The target was a DUF59 domain-containing protein.

Target sequence: MAHSEAASTAEQCRTALEDVTDPELPISIVDLGLIYEVTHDDGHVDVDMTLTAMGCPAAQLMVEEVEERLLELSDVESVDVDIVWDPVWTKDKMTEAGKQQLQSLGISV

Starting nanobody, numbered sequentially along the chain: DVQLVESGGGVVQPGGSLRLSCVASGYPVSKLFAGWYRQAPGKEREKVAHISRYGRESYADSAKGRFTISRDESKNTVYLQMNSLRPEDTAAYYCRAIDLRYRAYYWGQGTLVTVSS

In silico complex, binder last:
Amino acid sequence: MAHSEAASTAEQCRTALEDVTDPELPISIVDLGLIYEVTHDDGHVDVDMTLTAMGCPAAQLMVEEVEERLLELSDVESVDVDIVWDPVWTKDKMTEAGKQQLQSLGISV
Amino acid sequence: DVQLVESGGGVVQPGGSLRLSCVASGYPVSKLFAGWYRQAPGKEREKVAHISRYGRESYADSAKGRFTISRDESKNTVYLQMNSLRPEDTAAYYCRAIDLRYRAYYWGQGTLVTVSS
Repeated sequence: MAHSEAASTAEQCRTALEDVTDPELPISIVDLGLIYEVTHDDGHVDVDMTLTAMGCPAAQLMVEEVEERLLELSDVESVDVDIVWDPVWTKDKMTEAGKQQLQSLGISV
Repeated sequence: DVQLVESGGGVVQPGGSLRLSCVASGYPVSKLFAGWYRQAPGKEREKVAHISRYGRESYADSAKGRFTISRDESKNTVYLQMNSLRPEDTAAYYCRAIDLRYRAYYWGQGTLVTVSS
């Protein structure tokens, strides 16, 4: 039990997604609160993510970057990313680090 | 349609080296997420190494420091250089490529690697 602290694959995925940034803002999609759920089952990862605005022109690119980053993980064989709109994204979903990064760019949160 | 053909497998003594090749046809290898998997008898298939569309390499712990993935865009080929081979590296090695635009997954036929004295 002493080493049960090893992060689950789903936790490793969420951490890895900190490397994926929004194409409009140089802030990770995790810190922006865009990742609602990550689940892993037998090598397959499902991601529910949202967007801050409808009609984001970079949505497909962002989905591909999420998929590529997760496929780099040793326990991930395949990935599905679903764009979901419920719950509606709000600024309260951002992490404190994400809010601090926006403030450092002069953006009010 | 993407097709992948592996070659370079064979029998080698422990400590030896082999270079596997995966020739892609039908699409530029530089636009594919590509990698190598292996499956030893009685074991589940496992990821060995991959190279992203942008050239980022990643390795399983069992391969780090011994194996190198690379690609040659002019030959549309992905390579796996395997050094310091061990009996536990004995497996069928499979090339895999993913066209992320369509979530299209492609597998090669496999090439056998046997590490035995």

All structures and binding outcomes described here were computed, and none was measured.

## Variant 1

With p.Arg53His/p.Arg56Leu/p.Leu100Asp, computed binding went down sharply, and the nanobody could not be placed reliably. In the parent sequence, CDR2 Arg53 formed salt bridges with target Glu64 and Glu68, and Arg56 with target Glu68 and Glu72. Removing both positive charges while adding a negative one at CDR3 position 100, beside target Glu68, probably suited this acidic helix poorly.

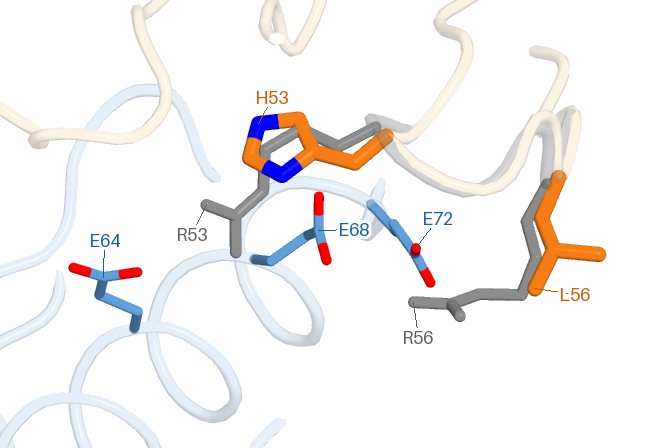
Overlay of p.Arg56Leu/p.Arg53His on the parent pose near target Glu64, Glu68 and Glu72, with old side chains gray, new ones orange and target residues blue. Here and below, any dashes link polar atoms that lie close in one sampled model; the description keeps to bonds found in a majority of the models.

## Variant 2

Computed binding went far down with p.Ser52Ala/p.Tyr105Asp, leaving no trustworthy pose. Binder Ser52 had rested against target Glu68, and CDR3 Tyr105 against target Ser78. Aspartate replaced a broad ring with a negative charge near an acidic strand, a plausible but unisolated cause.

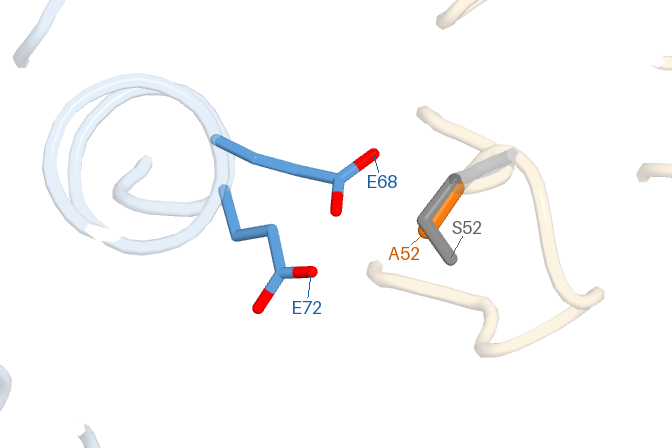
Overlay of p.Ser52Ala on the parent pose near target Glu68 and Glu72.

## Variant 3

The substitutions p.Phe33Arg/p.Arg56Lys/p.Leu100Arg sent computed binding steeply down, with no dependable pose. CDR1 Phe33 had covered target Glu68, Leu71 and Glu72, and binder Leu100 had also touched Glu68. Extra positive charge apparently could not replace this nonpolar packing, although lysine may also have weakened the salt bridges at position 56.

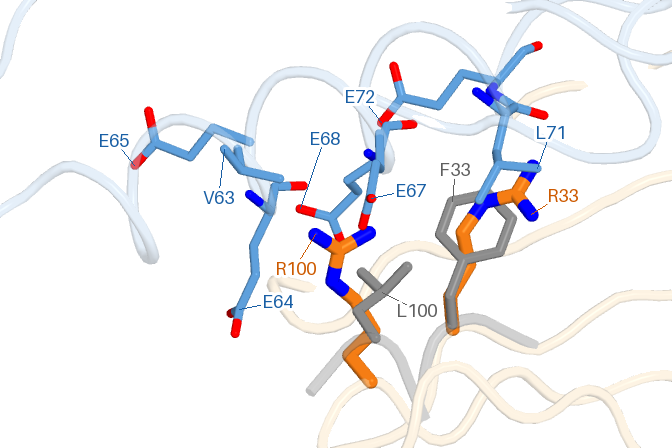
Overlay of p.Leu100Arg/p.Phe33Arg on the parent pose near target Glu64, Glu68, Leu71 and Glu72.

## Variant 4

For p.His50Arg/p.Leu100Tyr, computed binding went down by a wide margin and the pose was uncertain. CDR2 His50 had lain against target Glu72 and hydrogen-bonded to its backbone. Both replacements were larger and may have crowded the helix.

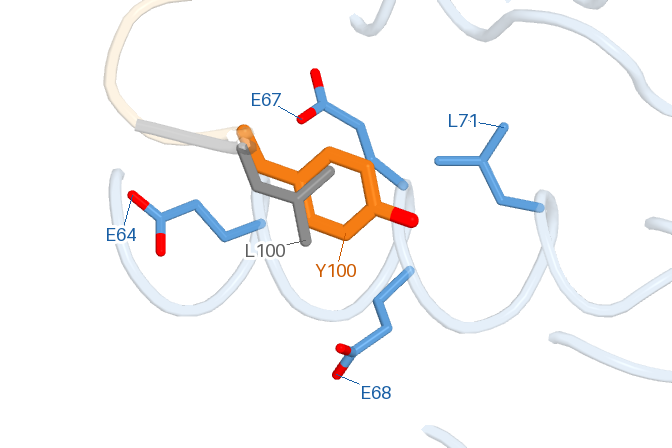
Overlay of p.Leu100Tyr on the parent pose near target Glu64, Glu67, Glu68 and Leu71.

## Variant 5

Under p.Ser58Lys/p.Arg103Asn, computed binding went down heavily, and no reliable complex emerged. CDR3 Arg103 had paired with target Glu67 and Asp80 and hydrogen-bonded to the Val81 backbone, a span that short, neutral asparagine was unlikely to cover. Lysine also removed the hydroxyl of binder Ser58, which had hydrogen-bonded to the target Glu72 backbone.

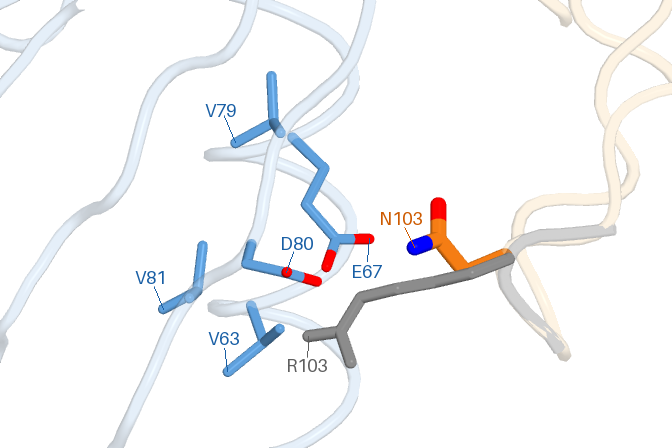
Overlay of p.Arg103Asn on the parent pose near target Glu67, Asp80 and Val81.

## Variant 6

The pair p.Arg96Lys/p.Arg101Phe took computed binding far down and left the placement unresolved. In CDR3, Arg96 had hydrogen-bonded to the target Glu77 backbone, while Arg101 only grazed target Gln60 and Glu64. Altered hydrogen-bond geometry or the loss of a positive charge could have been responsible.

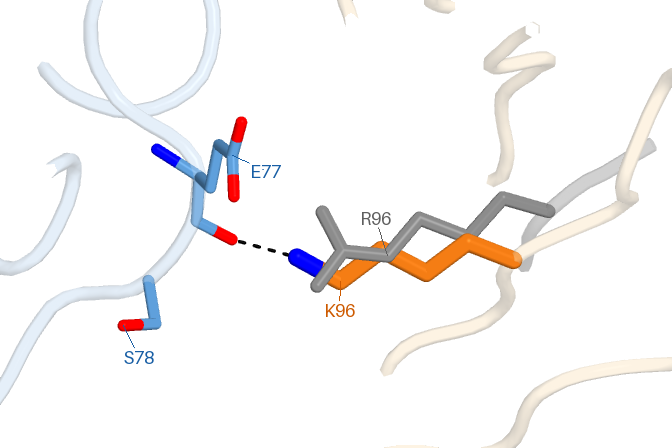
Close-up of p.Arg96Lys near target Glu77 and Ser78.

## Variant 7

Computed binding went down greatly with p.Phe33Tyr/p.Arg53Asn/p.Leu100Ile, again without a credible pose. Asparagine could not retain binder Arg53's salt bridges to target Glu64 and Glu68. The other substitutions looked conservative, but a new hydroxyl and a shifted branch could have disturbed packing around target Glu68.

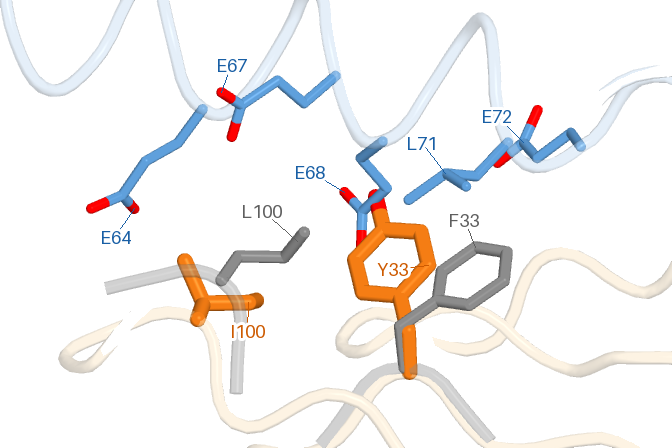
Overlay of p.Phe33Tyr/p.Leu100Ile on the parent pose near target Glu68, Leu71 and Glu72.

## Variant 8

With p.Phe33Met/p.Glu57Thr, computed binding went up. Binder Met33 kept phenylalanine's contacts with target Glu68 and Leu71, but not Glu72. Elsewhere, binder His50 gained packing against target Leu71, and Tyr54 a hydrogen bond to target Glu65. CDR2 position 57 made no lasting contact before or after. Methionine's flexibility may have helped, as may removing a negative charge near an acidic target. This variant became the parent sequence.

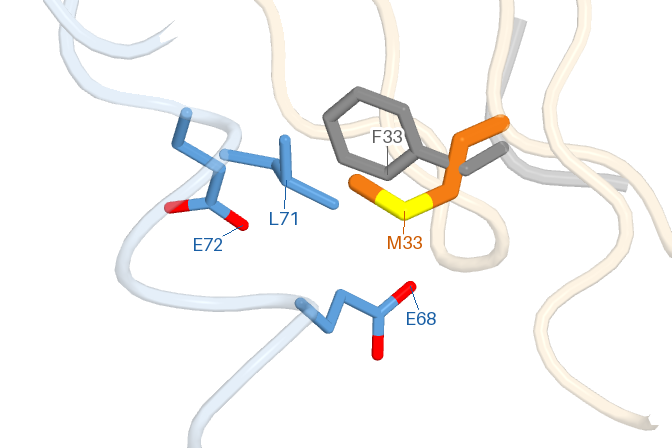
Close-up of p.Phe33Met near target Glu68, Leu71 and Glu72.

## Variant 9

Adding p.Ala34Met/p.Ala104Val brought computed binding down. Neither position, in CDR1 and CDR3 respectively, touched the target consistently before or after, so the effect was probably indirect. Binder Met33 and His50 gained contacts with target Glu72, while binder Tyr37, His50 and Tyr54 lost packing against target Glu77, Leu71 and Glu68, respectively. The parent sequence was kept.

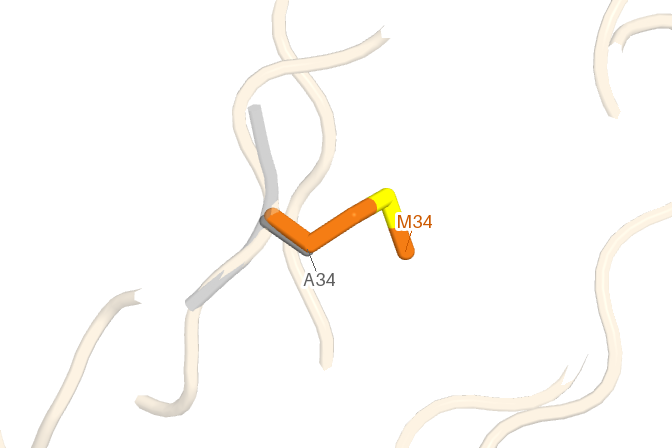
Close-up of p.Ala34Met, with the parent laid onto the new pose and no target residue near enough to show.

## Variant 10

Computed binding went sharply down for p.Ile98Glu/p.Tyr105Ser, and the pose became unreliable. CDR3 Ile98 had made a hydrophobic contact with target Leu71, which glutamate was ill suited to replace. Serine also lacked the reach of binder Tyr105, which had touched target Ser78 and hydrogen-bonded to the Val79 backbone.

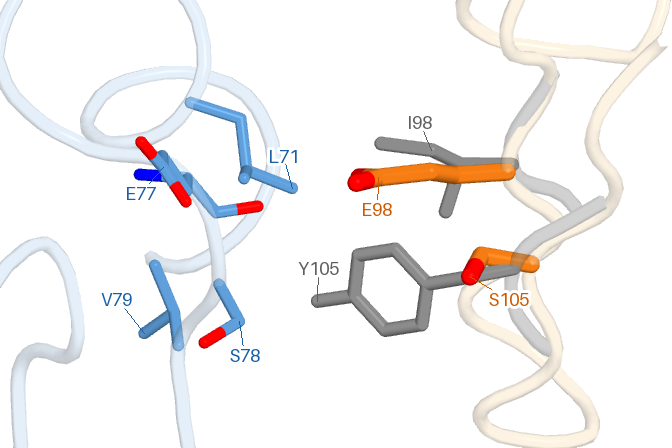
Overlay of p.Tyr105Ser/p.Ile98Glu on the parent pose near target Leu71, Ser78 and Val79.

## Variant 11

The combination p.Ser52His/p.Arg53Lys/p.Tyr105Asn drove computed binding far down, with no convincing placement. Histidine added bulk where binder Ser52 had met target Glu68. Lysine kept Arg53's charge but lacked the forked tip that probably helped it engage target Glu64 and Glu68. The binder also lost its ring against target Ser78, so no single cause stood out.

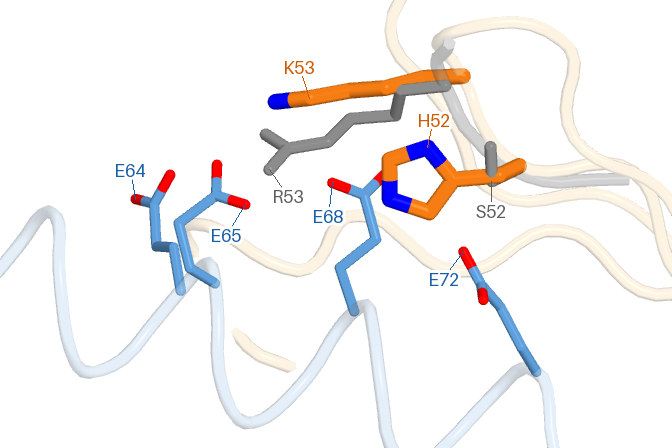
Overlay of p.Arg53Lys/p.Ser52His on the parent pose near target Glu64, Glu65, Glu68 and Glu72.

## Variant 12

With p.Ser52Ala/p.Tyr54Ser/p.Ala104Val, computed binding went up. Binder Ala52 still rested against target Glu68, Ser54 gave up tyrosine's contacts with target Glu65 and Glu68, and Val104 made no lasting contact. Binder Met33 regained target Glu72, while Tyr37 and His50 lost packing. These contacts did not explain the gain.

Tolerance of Ala52 here pointed toward Asp105 as the problem in variant 2, although the backgrounds differed. This variant became the parent sequence.

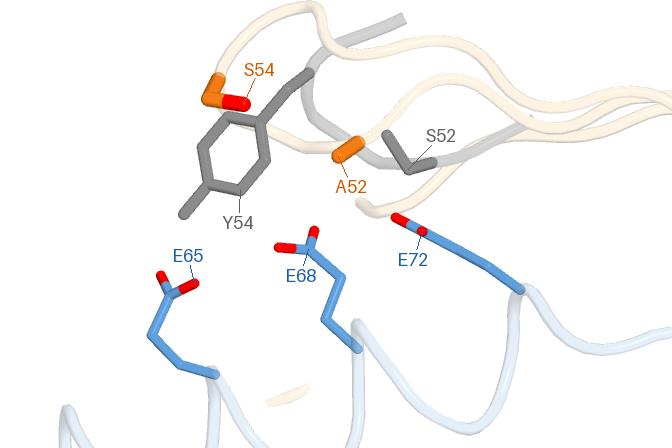
Close-up of p.Ser52Ala/p.Tyr54Ser near target Glu65, Glu68 and Glu72.

## Variant 13

After p.Met33Val/p.Arg53Thr, computed binding went down. Binder Val33 reached only target Glu68, losing Leu71 and Glu72. Thr53 offered a hydrogen bond to target Glu68 in place of salt bridges to Glu64, Glu65 and Glu68. Binder Ala52 also lost its packing, and Arg103 its pairing with target Asp80. Renewed packing by binder Tyr37 and His50 apparently could not compensate for the shorter side chains.

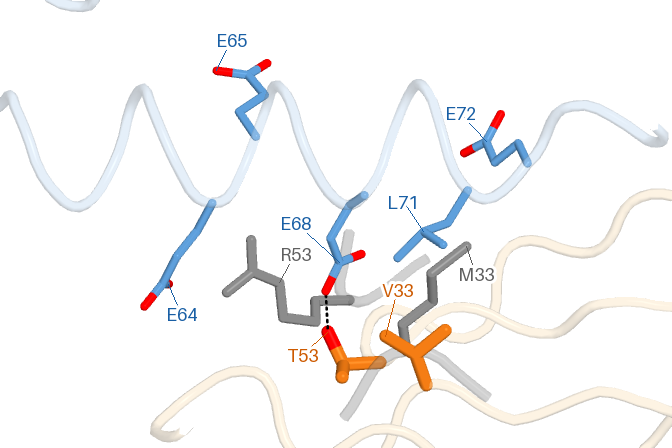
Close-up of p.Arg53Thr/p.Met33Val near target Glu64, Glu65, Glu68, Leu71 and Glu72.

## Variant 14

Computed binding went up with p.Ala34Met/p.Thr57Leu. Neither position held a target contact before or after, so the interface offered no direct explanation. Met34 and Val104 had fared worse together in variant 9, suggesting that their effect depended on the surrounding sequence or was outweighed here. This variant became the parent sequence.

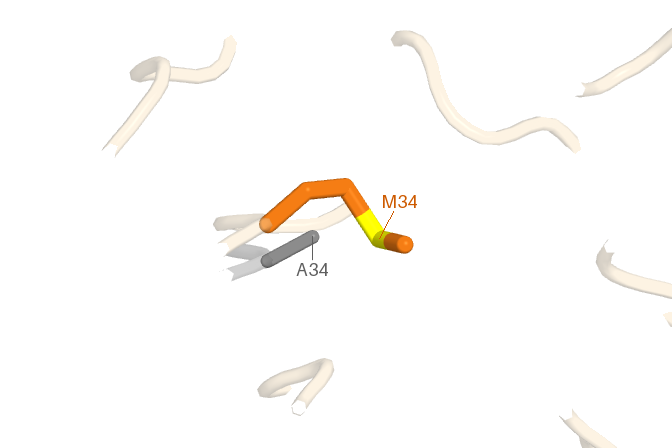
Close-up of p.Ala34Met, with no target residue near enough to show.

## Variant 15

The substitutions p.Ser58Pro/p.Arg101Tyr pushed computed binding far down. Binder Pro58 lost serine's contact with target Glu72, whereas Tyr101 settled against target Gln60 and Glu64, which arginine had only brushed. Binder Arg96, Ile98 and Leu100 also gained contacts. Proline may have distorted CDR2, or the lost positive charge may have outweighed the added packing.

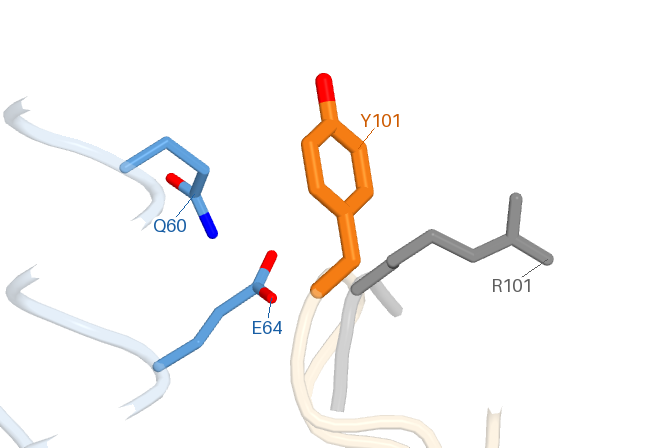
Close-up of p.Arg101Tyr near target Gln60 and Glu64.

## Variant 16

With p.Met33Ile/p.Arg101Lys, computed binding went down. Like valine, binder Ile33 touched target Glu68 but missed Leu71 and Glu72, suggesting that branching near the backbone fitted poorly. Lys101 made no lasting contact, and binder Arg53 lost its salt bridge to target Glu65. New contacts from binder Tyr37 and His50, and separation of binder Arg56 from like-charged target Arg69, were apparently insufficient.

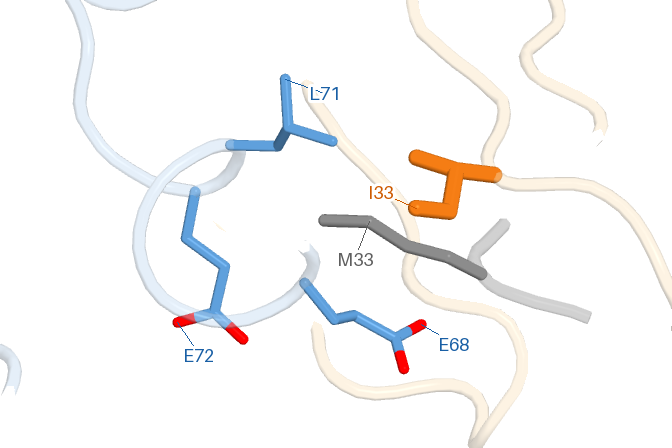
Close-up of p.Met33Ile near target Glu68, Leu71 and Glu72.

## What the predictions favored

Variant 14 was the best overall, with a confidently modelled interface and computed binding far above the start. It carried p.Phe33Met/p.Ala34Met/p.Ser52Ala/p.Tyr54Ser/p.Glu57Leu/p.Ala104Val.

Final sequence: DVQLVESGGGVVQPGGSLRLSCVASGYPVSKLMMGWYRQAPGKEREKVAHIARSGRLSYADSAKGRFTISRDESKNTVYLQMNSLRPEDTAAYYCRAIDLRYRVYYWGQGTLVTVSS

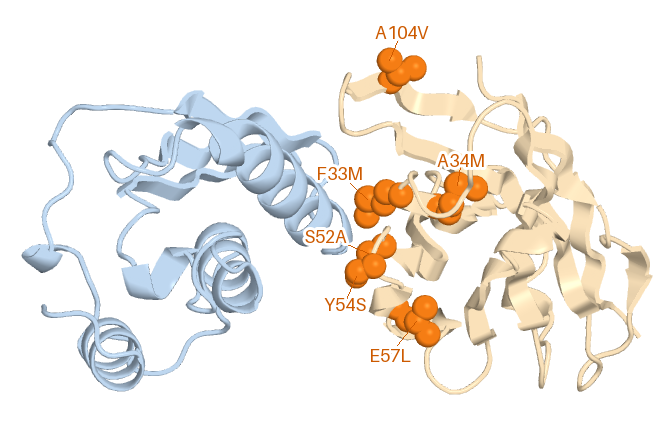
The final complex, with the target pale blue, the binder pale orange and side chains differing from the start as orange spheres.

The predictions favored arginines that matched the target's acidic surface. Binder Arg53 paired with target Glu64, Glu65 and Glu68, Arg56 with target Glu72 despite nearby Arg69, and Arg103 with target Glu67 and Asp80. Framework Lys47, which was never varied, hydrogen-bonded to the backbone of target Leu71, Leu73 and Val76.

Among these charges, the models favored nonpolar packing: flexible Met33 across target Glu68, Leu71 and Glu72, and Leu100 against target Glu64 and Glu68. Small side chains suited binder positions 52 and 58, beside target Glu68 and Glu72.

The predictions disfavored replacing the binder's arginines, even with lysine, adding acidic residues at the interface, branching near the backbone at position 33, proline at 58, and replacing Leu100 or Tyr105. Because every variant combined substitutions, these preferences remained inferences from patterns rather than isolated effects.